The target is an acyl carrier protein from Belnapia.

Target sequence: MLHETVRNVLRRIDDVASSVDTLGNDADLFEAGLSSYGTVEVMVGLESALGIEFPEQMLTRDTFSSINALVRVLQTLRPATAMPAAGSDAVDANGWPVATETAR

Starting binder: SLSAHEPYRMLKASGNPTAIAIAKRIKKEGLVEEPDDGKPAPKMSPAEMLRGLAILAREDPKLYRIAKQMVMAKMRAKAQ

Co-folded model of the target and the binder:
Amino acid sequence: MLHETVRNVLRRIDDVASSVDTLGNDADLFEAGLSSYGTVEVMVGLESALGIEFPEQMLTRDTFSSINALVRVLQTLRPATAMPAAGSDAVDANGWPVATETAR
Amino acid sequence: SLSAHEPYRMLKASGNPTAIAIAKRIKKEGLVEEPDDGKPAPKMSPAEMLRGLAILAREDPKLYRIAKQMVMAKMRAKAQ
């Protein structure tokens, strides 16, 4: 679930898109080619996909170092009971719509 | 209009050096076509980029949201 969501976001990021399906859950994403900009794309993509915000204290290299590292942090931010496949909070207090097509 | 140009200009006009550095690094990814001042984008490691964003999130949440909007606009443009 969260692992699948993380891999879906990574597939959209050119730095690592070709490797995502072969990367292990503990593989170092920066060694796989994730750049500073690509790291921010992961952050933004996950926030959008899950309707969450990473707190400032989680904005560390370690958080983004692997799929498992991301999942661990996301589990602390998101109750395991919610499955945001439909009715996610796509619009925040600023009226920010989800950038992707709603059909996905 | 729906590009990264407006968030880029807002970050640069902020006078916040962290926001400016982040904006220039994001611009280097080719979204903003007009040359700024001819200076190369600052080098930022993933750790440095994340630290800058954490500083903005704590100290200027509006600039933090604008930086994220710039990234979202670039991601959308790349999907086209």
């Amino acid at each position: 679930m969260l692992h699948e969501t993380v891999r879906n976001v990574l597939r959209r990021i050119d730095d690592v898109a070709s490797s995502v399906d072969t990367l292990g859950n503990d593989a170092d994403l920066f060694e796989a080619g994730l750049s500073s900009y690509g790291t921010v794309e992961v952050m933004v993509g996950l926030e959008s996909a899950l309707g969450i915000e990473f707190p400032e204290q989680m904005l560390t290299r370690d958080t983004f170092s692997s799929i498992n590292a991301l999942v661990r942090v996301l589990q602390t931010l998101r109750p395991a009971t919610a499955m945001p496949a439909a009715g996610s909070d796509a619009v925040d207090a600023n009226g920010w719509p989800v950038a992707t097509e709603t059909a996905r | 209009s729906l590009s990264a140009h407006e968030p880029y200009r807002m970050l640069k006009a902020s006078g916040n050096p962290t926001a400016i550095a982040i904006a220039k690094r994001i611009k280097k990814e080719g979204l903003v076509e007009e040359p700024d001042d001819g200076k190369p984008a600052p080098k930022m490691s993933p750790a440095e980029m994340l630290r800058g964003l954490a500083i903005l999130a704590r100290e200027d949440p509006k600039l933090y949201r604008i930086a994220k909007q710039m990234v979202m606009a670039k991601m959308r443009a790349k999907a086209q």

All structures and binding outcomes described here are computational predictions, and none has been measured.

## Mutant 1

E29I/L50I/Q69W appears, in the prediction, to have little effect on binding to the target. Ile50, in the binder's third helix, fits against the same target residues as leucine: Thr39, Leu59, Thr60 and Phe64. Ile29 lies against target Tyr37 as the glutamate did, and position 69 has no lasting contact before or after. Largely unchanged packing probably explains the even result, and the starting binder remains the working design.

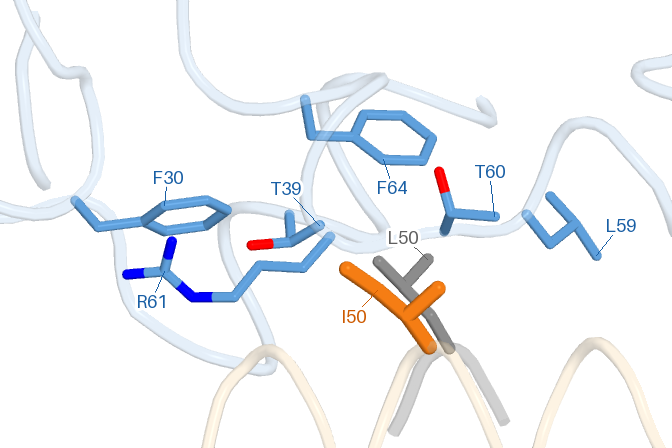
L50I beside target Thr39, Leu59, Thr60 and Phe64, with the old side chain gray, the new one orange and target residues blue. The close-ups each come from a single predicted structure, whose polar contacts are dashed; the text follows the consensus of the predictions, so the two can differ.

## Mutant 2

Incorporating V32G/A57K is predicted to boost affinity. Binder Ala57, in the third helix, only grazes target Glu56. Lysine reaches further, packing against target Pro55 and Glu56 and forming a salt bridge with Glu53. A long, positive side chain suits this acidic patch and is the likelier source of the gain, though the loop substitution V32G, away from the interface, is not tested separately. Both enter the working design.

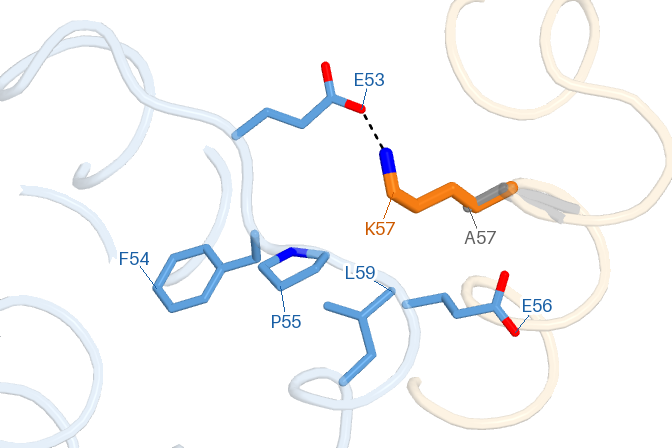
A57K with target Glu53, Pro55 and Glu56.

## Mutant 3

The R9N/K74I mutant is predicted to bind less strongly than the working design. Neither new side chain holds a contact with the target, whereas binder Lys74, in the fourth helix, brushed target Tyr37. Elsewhere, the salt bridges from binder Arg58 to target Glu56 and from binder Lys68 to target Glu53 disappear. These indirect losses may outweigh some added methionine packing. Neither substitution is kept.

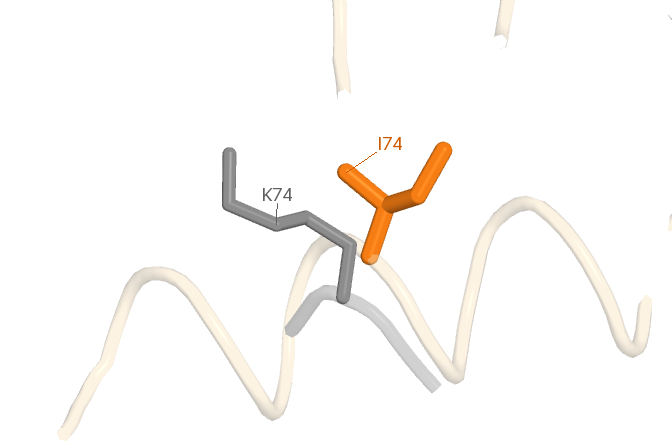
K74I, with the old binder overlaid on the new pose and no target residue near enough to draw.

## Mutant 4

Carrying E6D/R51K/K74I, the modelled complex appears less stable than the working design. Ile74 does pack against target Tyr37 here, but binder Ile26 and Glu29 leave that ring, and binder Lys68 loses its bridge to target Glu53. Asp6 has no stable contact, and Lys51, like the arginine, only skims target Leu59. The contacts do not reveal which substitution is responsible, and all are dropped.

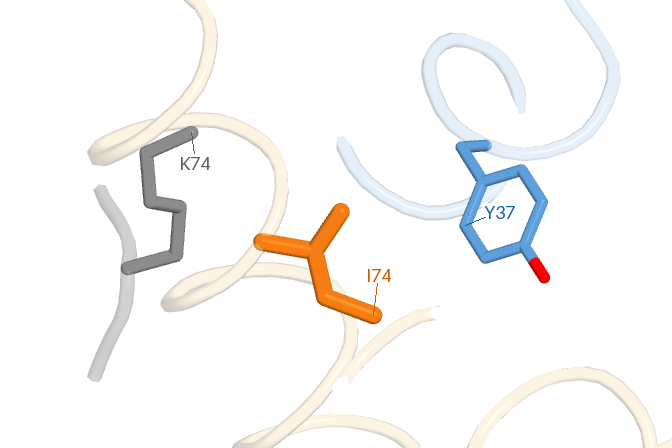
K74I next to target Tyr37, with the old binder overlaid on the new pose.

## Mutant 5

If we introduce G30F/L50E, the prediction is much looser binding. No reliable pose emerges, so any explanation rests on the working design. There, binder Leu50 nestles against target Leu59 and Phe64, where a carboxylate would be costly to bury. Phenylalanine also adds bulk at the binder's Gly30, close to target Tyr37. The pair is discarded.

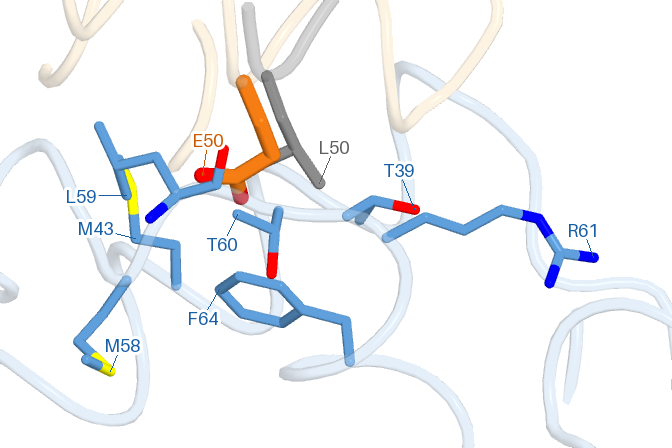
L50E overlaid on the earlier pose, among target Thr39, Leu59, Thr60 and Phe64.

## Mutant 6

L50E/Y64K appears to impair predicted binding severely. The pose shifts, and Glu50 abandons the leucine's four target partners to lie against target Arg61. In the fourth helix, Lys64 loses the tyrosine's contact with target Leu59, while the backbone hydrogen bond from binder Met44 to target Ser36 also goes. Charges at two positions that covered Leu59 probably undo the hydrophobic center of the interface. The working design stands.

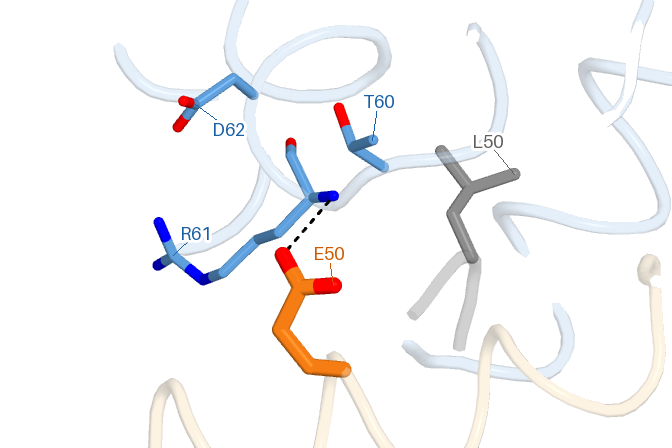
L50E near target Thr60, Arg61 and Asp62, with the old binder overlaid on the new pose.

## Mutant 7

Incorporating A13E/K27V/G30A is expected to reduce affinity. Binder positions 13 and 27 stay clear of the target, and Ala30 is as marginal a neighbor of target Tyr37 as glycine was. The only loss is the bridge from binder Lys68 to target Glu53, so the contacts explain little. An effect on the binder's own fold is possible. None is carried forward.

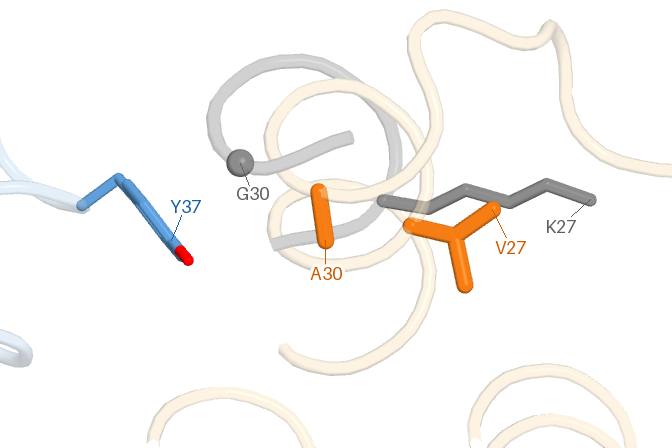
G30A and K27V with target Tyr37.

## Mutant 8

The L50H/K68A mutant is computed to bind far less strongly than the working design. His50 stays in the leucine's site and hydrogen bonds to target Thr39, but it puts a polar ring among mostly nonpolar neighbors. Binder Lys68, in the fourth helix, packed against target Met43 and Val44 and paired with Glu47 and Glu53; alanine retains only Val44. Either change could be costly, and new polar contacts from binder Lys57 evidently do not compensate. Both are dropped.

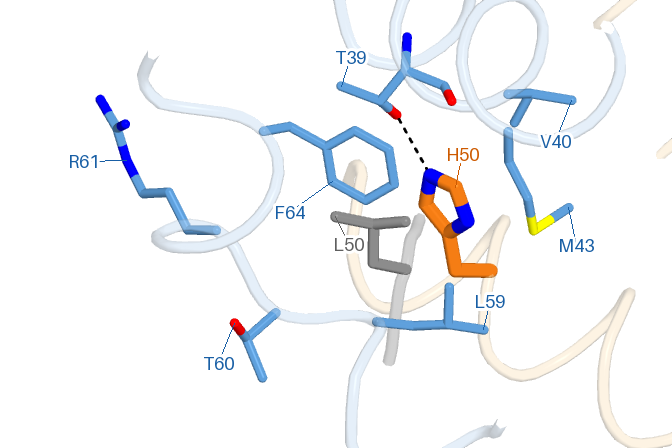
L50H among target Thr39, Val40, Met43, Leu59 and Phe64.

## Mutant 9

Carrying I26V/A47L/A54M, the predicted complex appears less stable than the working design. The shorter Val26 loses target Tyr37. Met54 adds target Glu56 to the alanine's contact with Leu59, but Leu47 only grazes the target, whereas Ala47 rested against its Arg61. The pose shifts, suggesting that larger side chains on this face of the third helix may disturb its seating. The working design is unchanged.

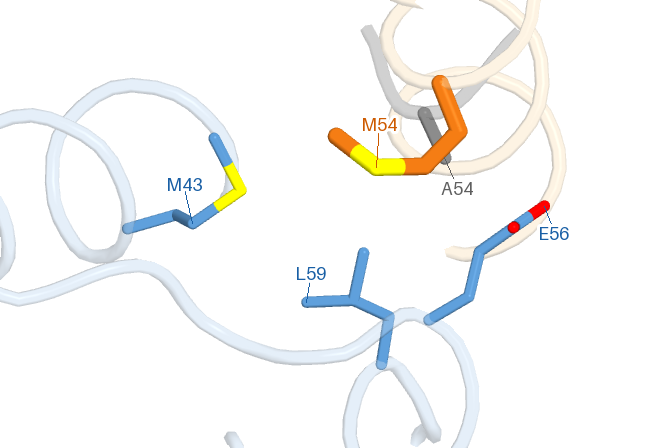
A54M with target Met43, Glu56 and Leu59, with the old binder overlaid on the new pose.

## Mutant 10

If we introduce L53V/K78N, we can expect looser binding. Binder Val53 exchanges the leucine's contact with target Val40 for Met43 and Leu59. Near the binder's C-terminus, Asn78 hydrogen bonds to target Asp14 instead of the Arg12 backbone. Removing a positive charge beside an acidic surface may hurt, as may uncovering Val40, but the two effects cannot be separated. Neither substitution is retained.

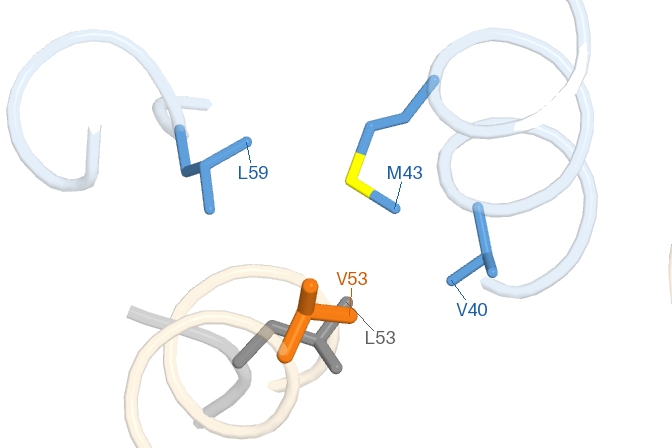
L53V with target Val40, Met43 and Leu59.

## Mutant 11

K57N/Y64R/V71R appears to impair binding greatly in the prediction, and no dependable pose is found. In the working design, binder Val71 sits in the fourth helix against target Tyr37, Val40, Glu41 and Val44, a largely nonpolar spot that seems ill suited to a long, charged arginine. The mutant also removes the charge that pairs with target Glu53 from position 57 and the ring that meets target Leu59. It is set aside.

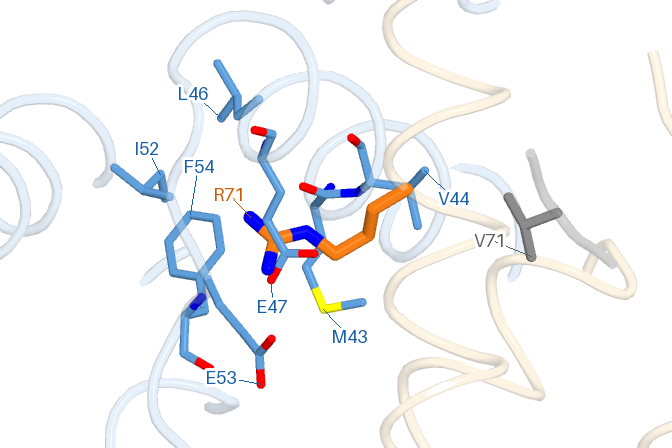
V71R overlaid on the earlier pose, with target Met43, Val44, Glu47 and Glu53.

## Mutant 12

Incorporating K57R/Y64V/V71T is predicted to reduce affinity sharply. Binder Arg57 bridges target Glu47 and Glu53 and hydrogen bonds to the Phe54 backbone, but gives up the lysine's packing on Pro55 and Glu56. Val64 no longer reaches target Leu59, and the more polar Thr71 loses target Tyr37 and Val40. The extra polar contacts apparently cannot replace this packing, and the working design stays.

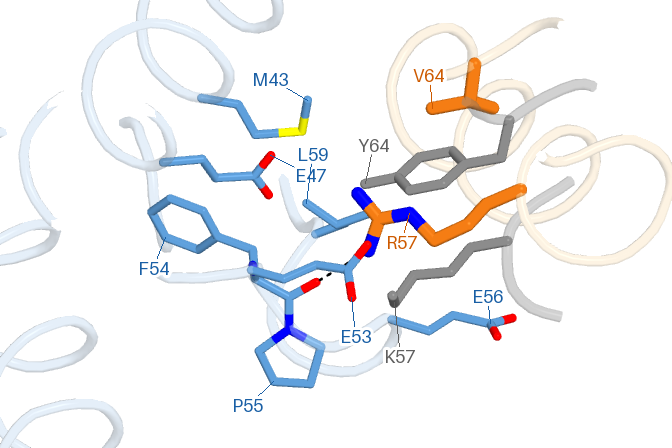
K57R and Y64V with target Glu47, Glu53, Phe54 and Leu59.

## Mutant 13

The G30I/L53I/K57R mutant is modelled to bind less strongly than the working design. Binder Ile53 keeps target Val40 and adds Met43, while Ile30 makes no lasting contact. Arg57 again turns toward target Glu47 and the Phe54 backbone, this time losing Glu53 as well as Pro55 and Glu56. Binder Ile26 and Glu29 also leave target Tyr37 as other residues move onto it. Either rearrangement could contribute, and none of the substitutions is kept.

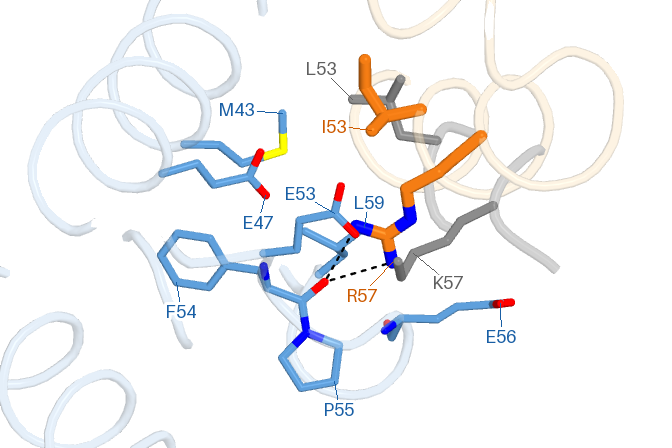
K57R and L53I with target Met43, Glu47, Glu53 and Phe54.

## Mutant 14

Carrying R58K/K68F/K74A, the computed complex appears far less stable than the working design. With no trustworthy pose, the new contacts are unknown. K68F is a plausible cause, since phenylalanine cannot pair with target Glu47 and Glu53, and the earlier mutant lacking this lysine also fared badly. R58K may additionally disturb the bridge to target Glu56, while K74A removes only a glancing contact. All three are discarded.

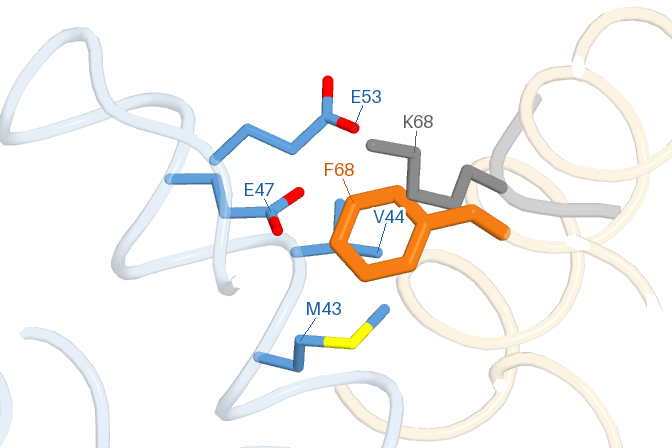
K68F overlaid on the earlier pose, with target Met43, Val44, Glu47 and Glu53.

## Mutant 15

If we introduce R9N/M72V, the model predicts much looser binding. Binder Val72 touches target Val44 as methionine did, but neighboring Val71 loses target Glu41 and Val44, and binder Met75 loses Glu41. A short, β-branched residue may change how the fourth helix lies on the target. Asn9 is off the interface, yet both mutants containing it score poorly, so it may share the blame. Neither is adopted.

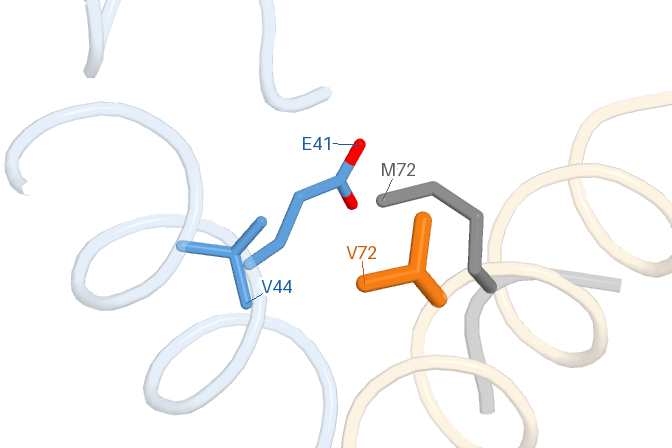
M72V with target Glu41 and Val44, with the old binder overlaid on the new pose.

## Mutant 16

I55T/A67V/K74I appears to improve predicted binding greatly. Binder Ile74 packs against target Tyr37, a nonpolar side chain suited to an aromatic ring that lysine hardly reached. Binder Glu29 gains a hydrogen bond to target Ser35, while binder Lys78 gives up its bond to the target's Arg12 backbone. Thr55 and Val67 have no stable target contact, but may help by adjusting the binder's helices. Because K74I also occurs in two weaker mutants, the credit belongs to the combination, which becomes the working design.

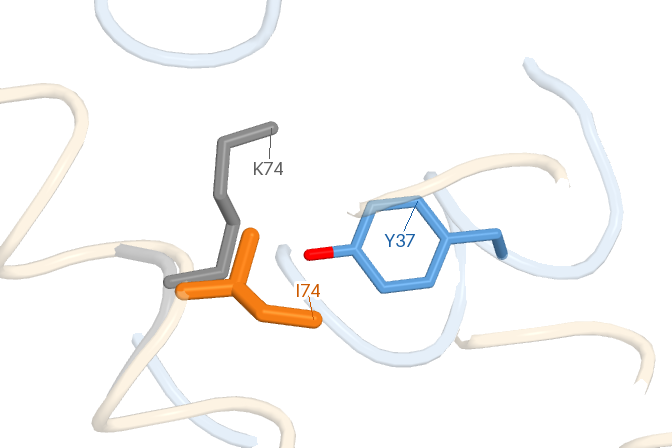
K74I beside target Tyr37, with the old binder overlaid on the new pose.

## Mutant 17

Incorporating I26V/Y64R is expected to reduce affinity. Binder Val26 still touches target Tyr37. Arg64 leaves target Leu59 to pack against Met43, bridge Glu47 and Glu53, and hydrogen bond to the Phe54 backbone. Meanwhile binder Lys68 loses target Met43, and binder Glu29 loses its hydrogen bonds. Arginine may simply compete for a patch that Lys68 already serves, while taking cover away from Leu59. The working design is retained.

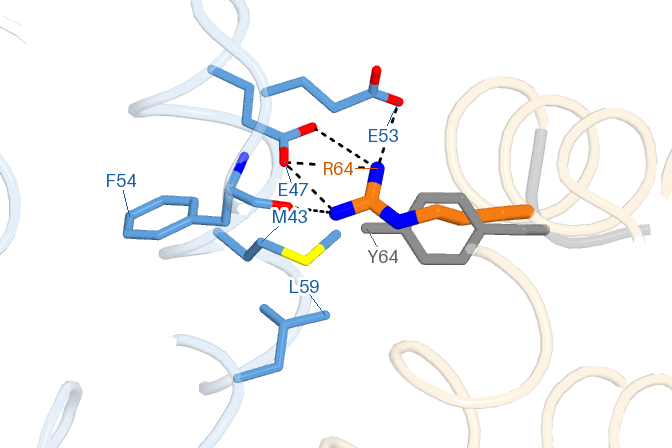
Y64R with target Met43, Glu47, Glu53, Phe54 and Leu59.

## Mutant 18

The I26M/E29I/M49Y mutant is predicted to bind far less strongly than the working design. Binder Tyr49 keeps the methionine's contacts with target Ser36 and Val40 and adds Tyr37. In the second helix, however, Met26 and Ile29 both lose Tyr37, and isoleucine cannot replace the glutamate's hydrogen bonds to target Ser35 and the Tyr37 backbone. E29I was tolerated in the first mutant, so its cost may depend on context, or the bulky Tyr49 may displace this helix. The substitutions are dropped.

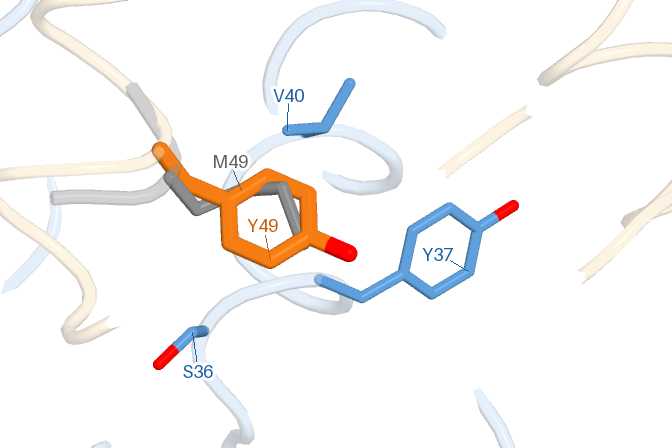
M49Y with target Ser36, Tyr37 and Val40.

## The final design

The best design overall is mutant 16, which carries V32G/I55T/A57K/A67V/K74I relative to the start. It is predicted to bind far better than the starting binder, with a confidently modelled interface.

Final sequence: SLSAHEPYRMLKASGNPTAIAIAKRIKKEGLGEEPDDGKPAPKMSPAEMLRGLATLKREDPKLYRIVKQMVMAIMRAKAQ

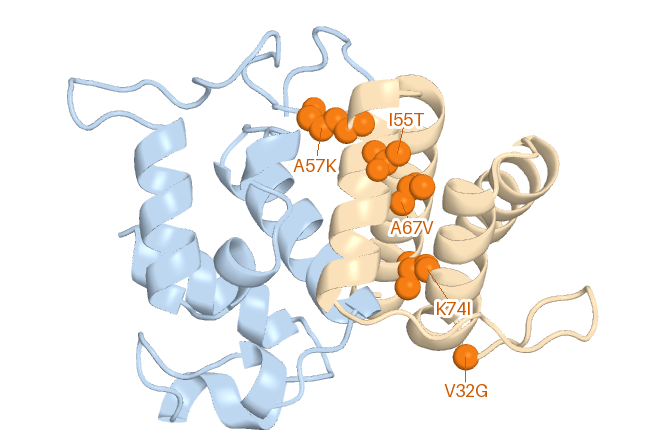
The whole final complex, with the target pale blue, the binder pale orange and side chains that differ from the start as orange spheres.

## What this target wants

The predictions favor a hydrophobic center with positive charges along its acidic edge, although the substitutions always come in groups, so single-position preferences are inferred.

At the center, binder position 50 suits leucine or isoleucine against target Thr39, Leu59, Thr60 and Phe64. Binder Met49, Leu53 and Val71 cover target Val40, while Val71, Met72 and Met75 cover target Val44. Binder Tyr64 lies against target Leu59, and every mutant replacing it fares worse. Small residues at binder positions 47 and 54 appear to let the third helix sit close.

At the edge, the predictions favor lysine at binder position 57 for target Glu53, at 68 for Glu47 and Glu53, and at 78 for Asp14 and Glu41. Around target Tyr37, they favor binder Ile26, a hydrogen-bonding Glu29 and, in the company of Thr55 and Val67, Ile74.

They disfavor polar or charged residues at binder positions 50 and 71, removing Lys68, shortening Met72 and enlarging Gly30. Arginines at 57 or 64 that gain salt bridges while giving up packing appear only in designs predicted to bind more weakly.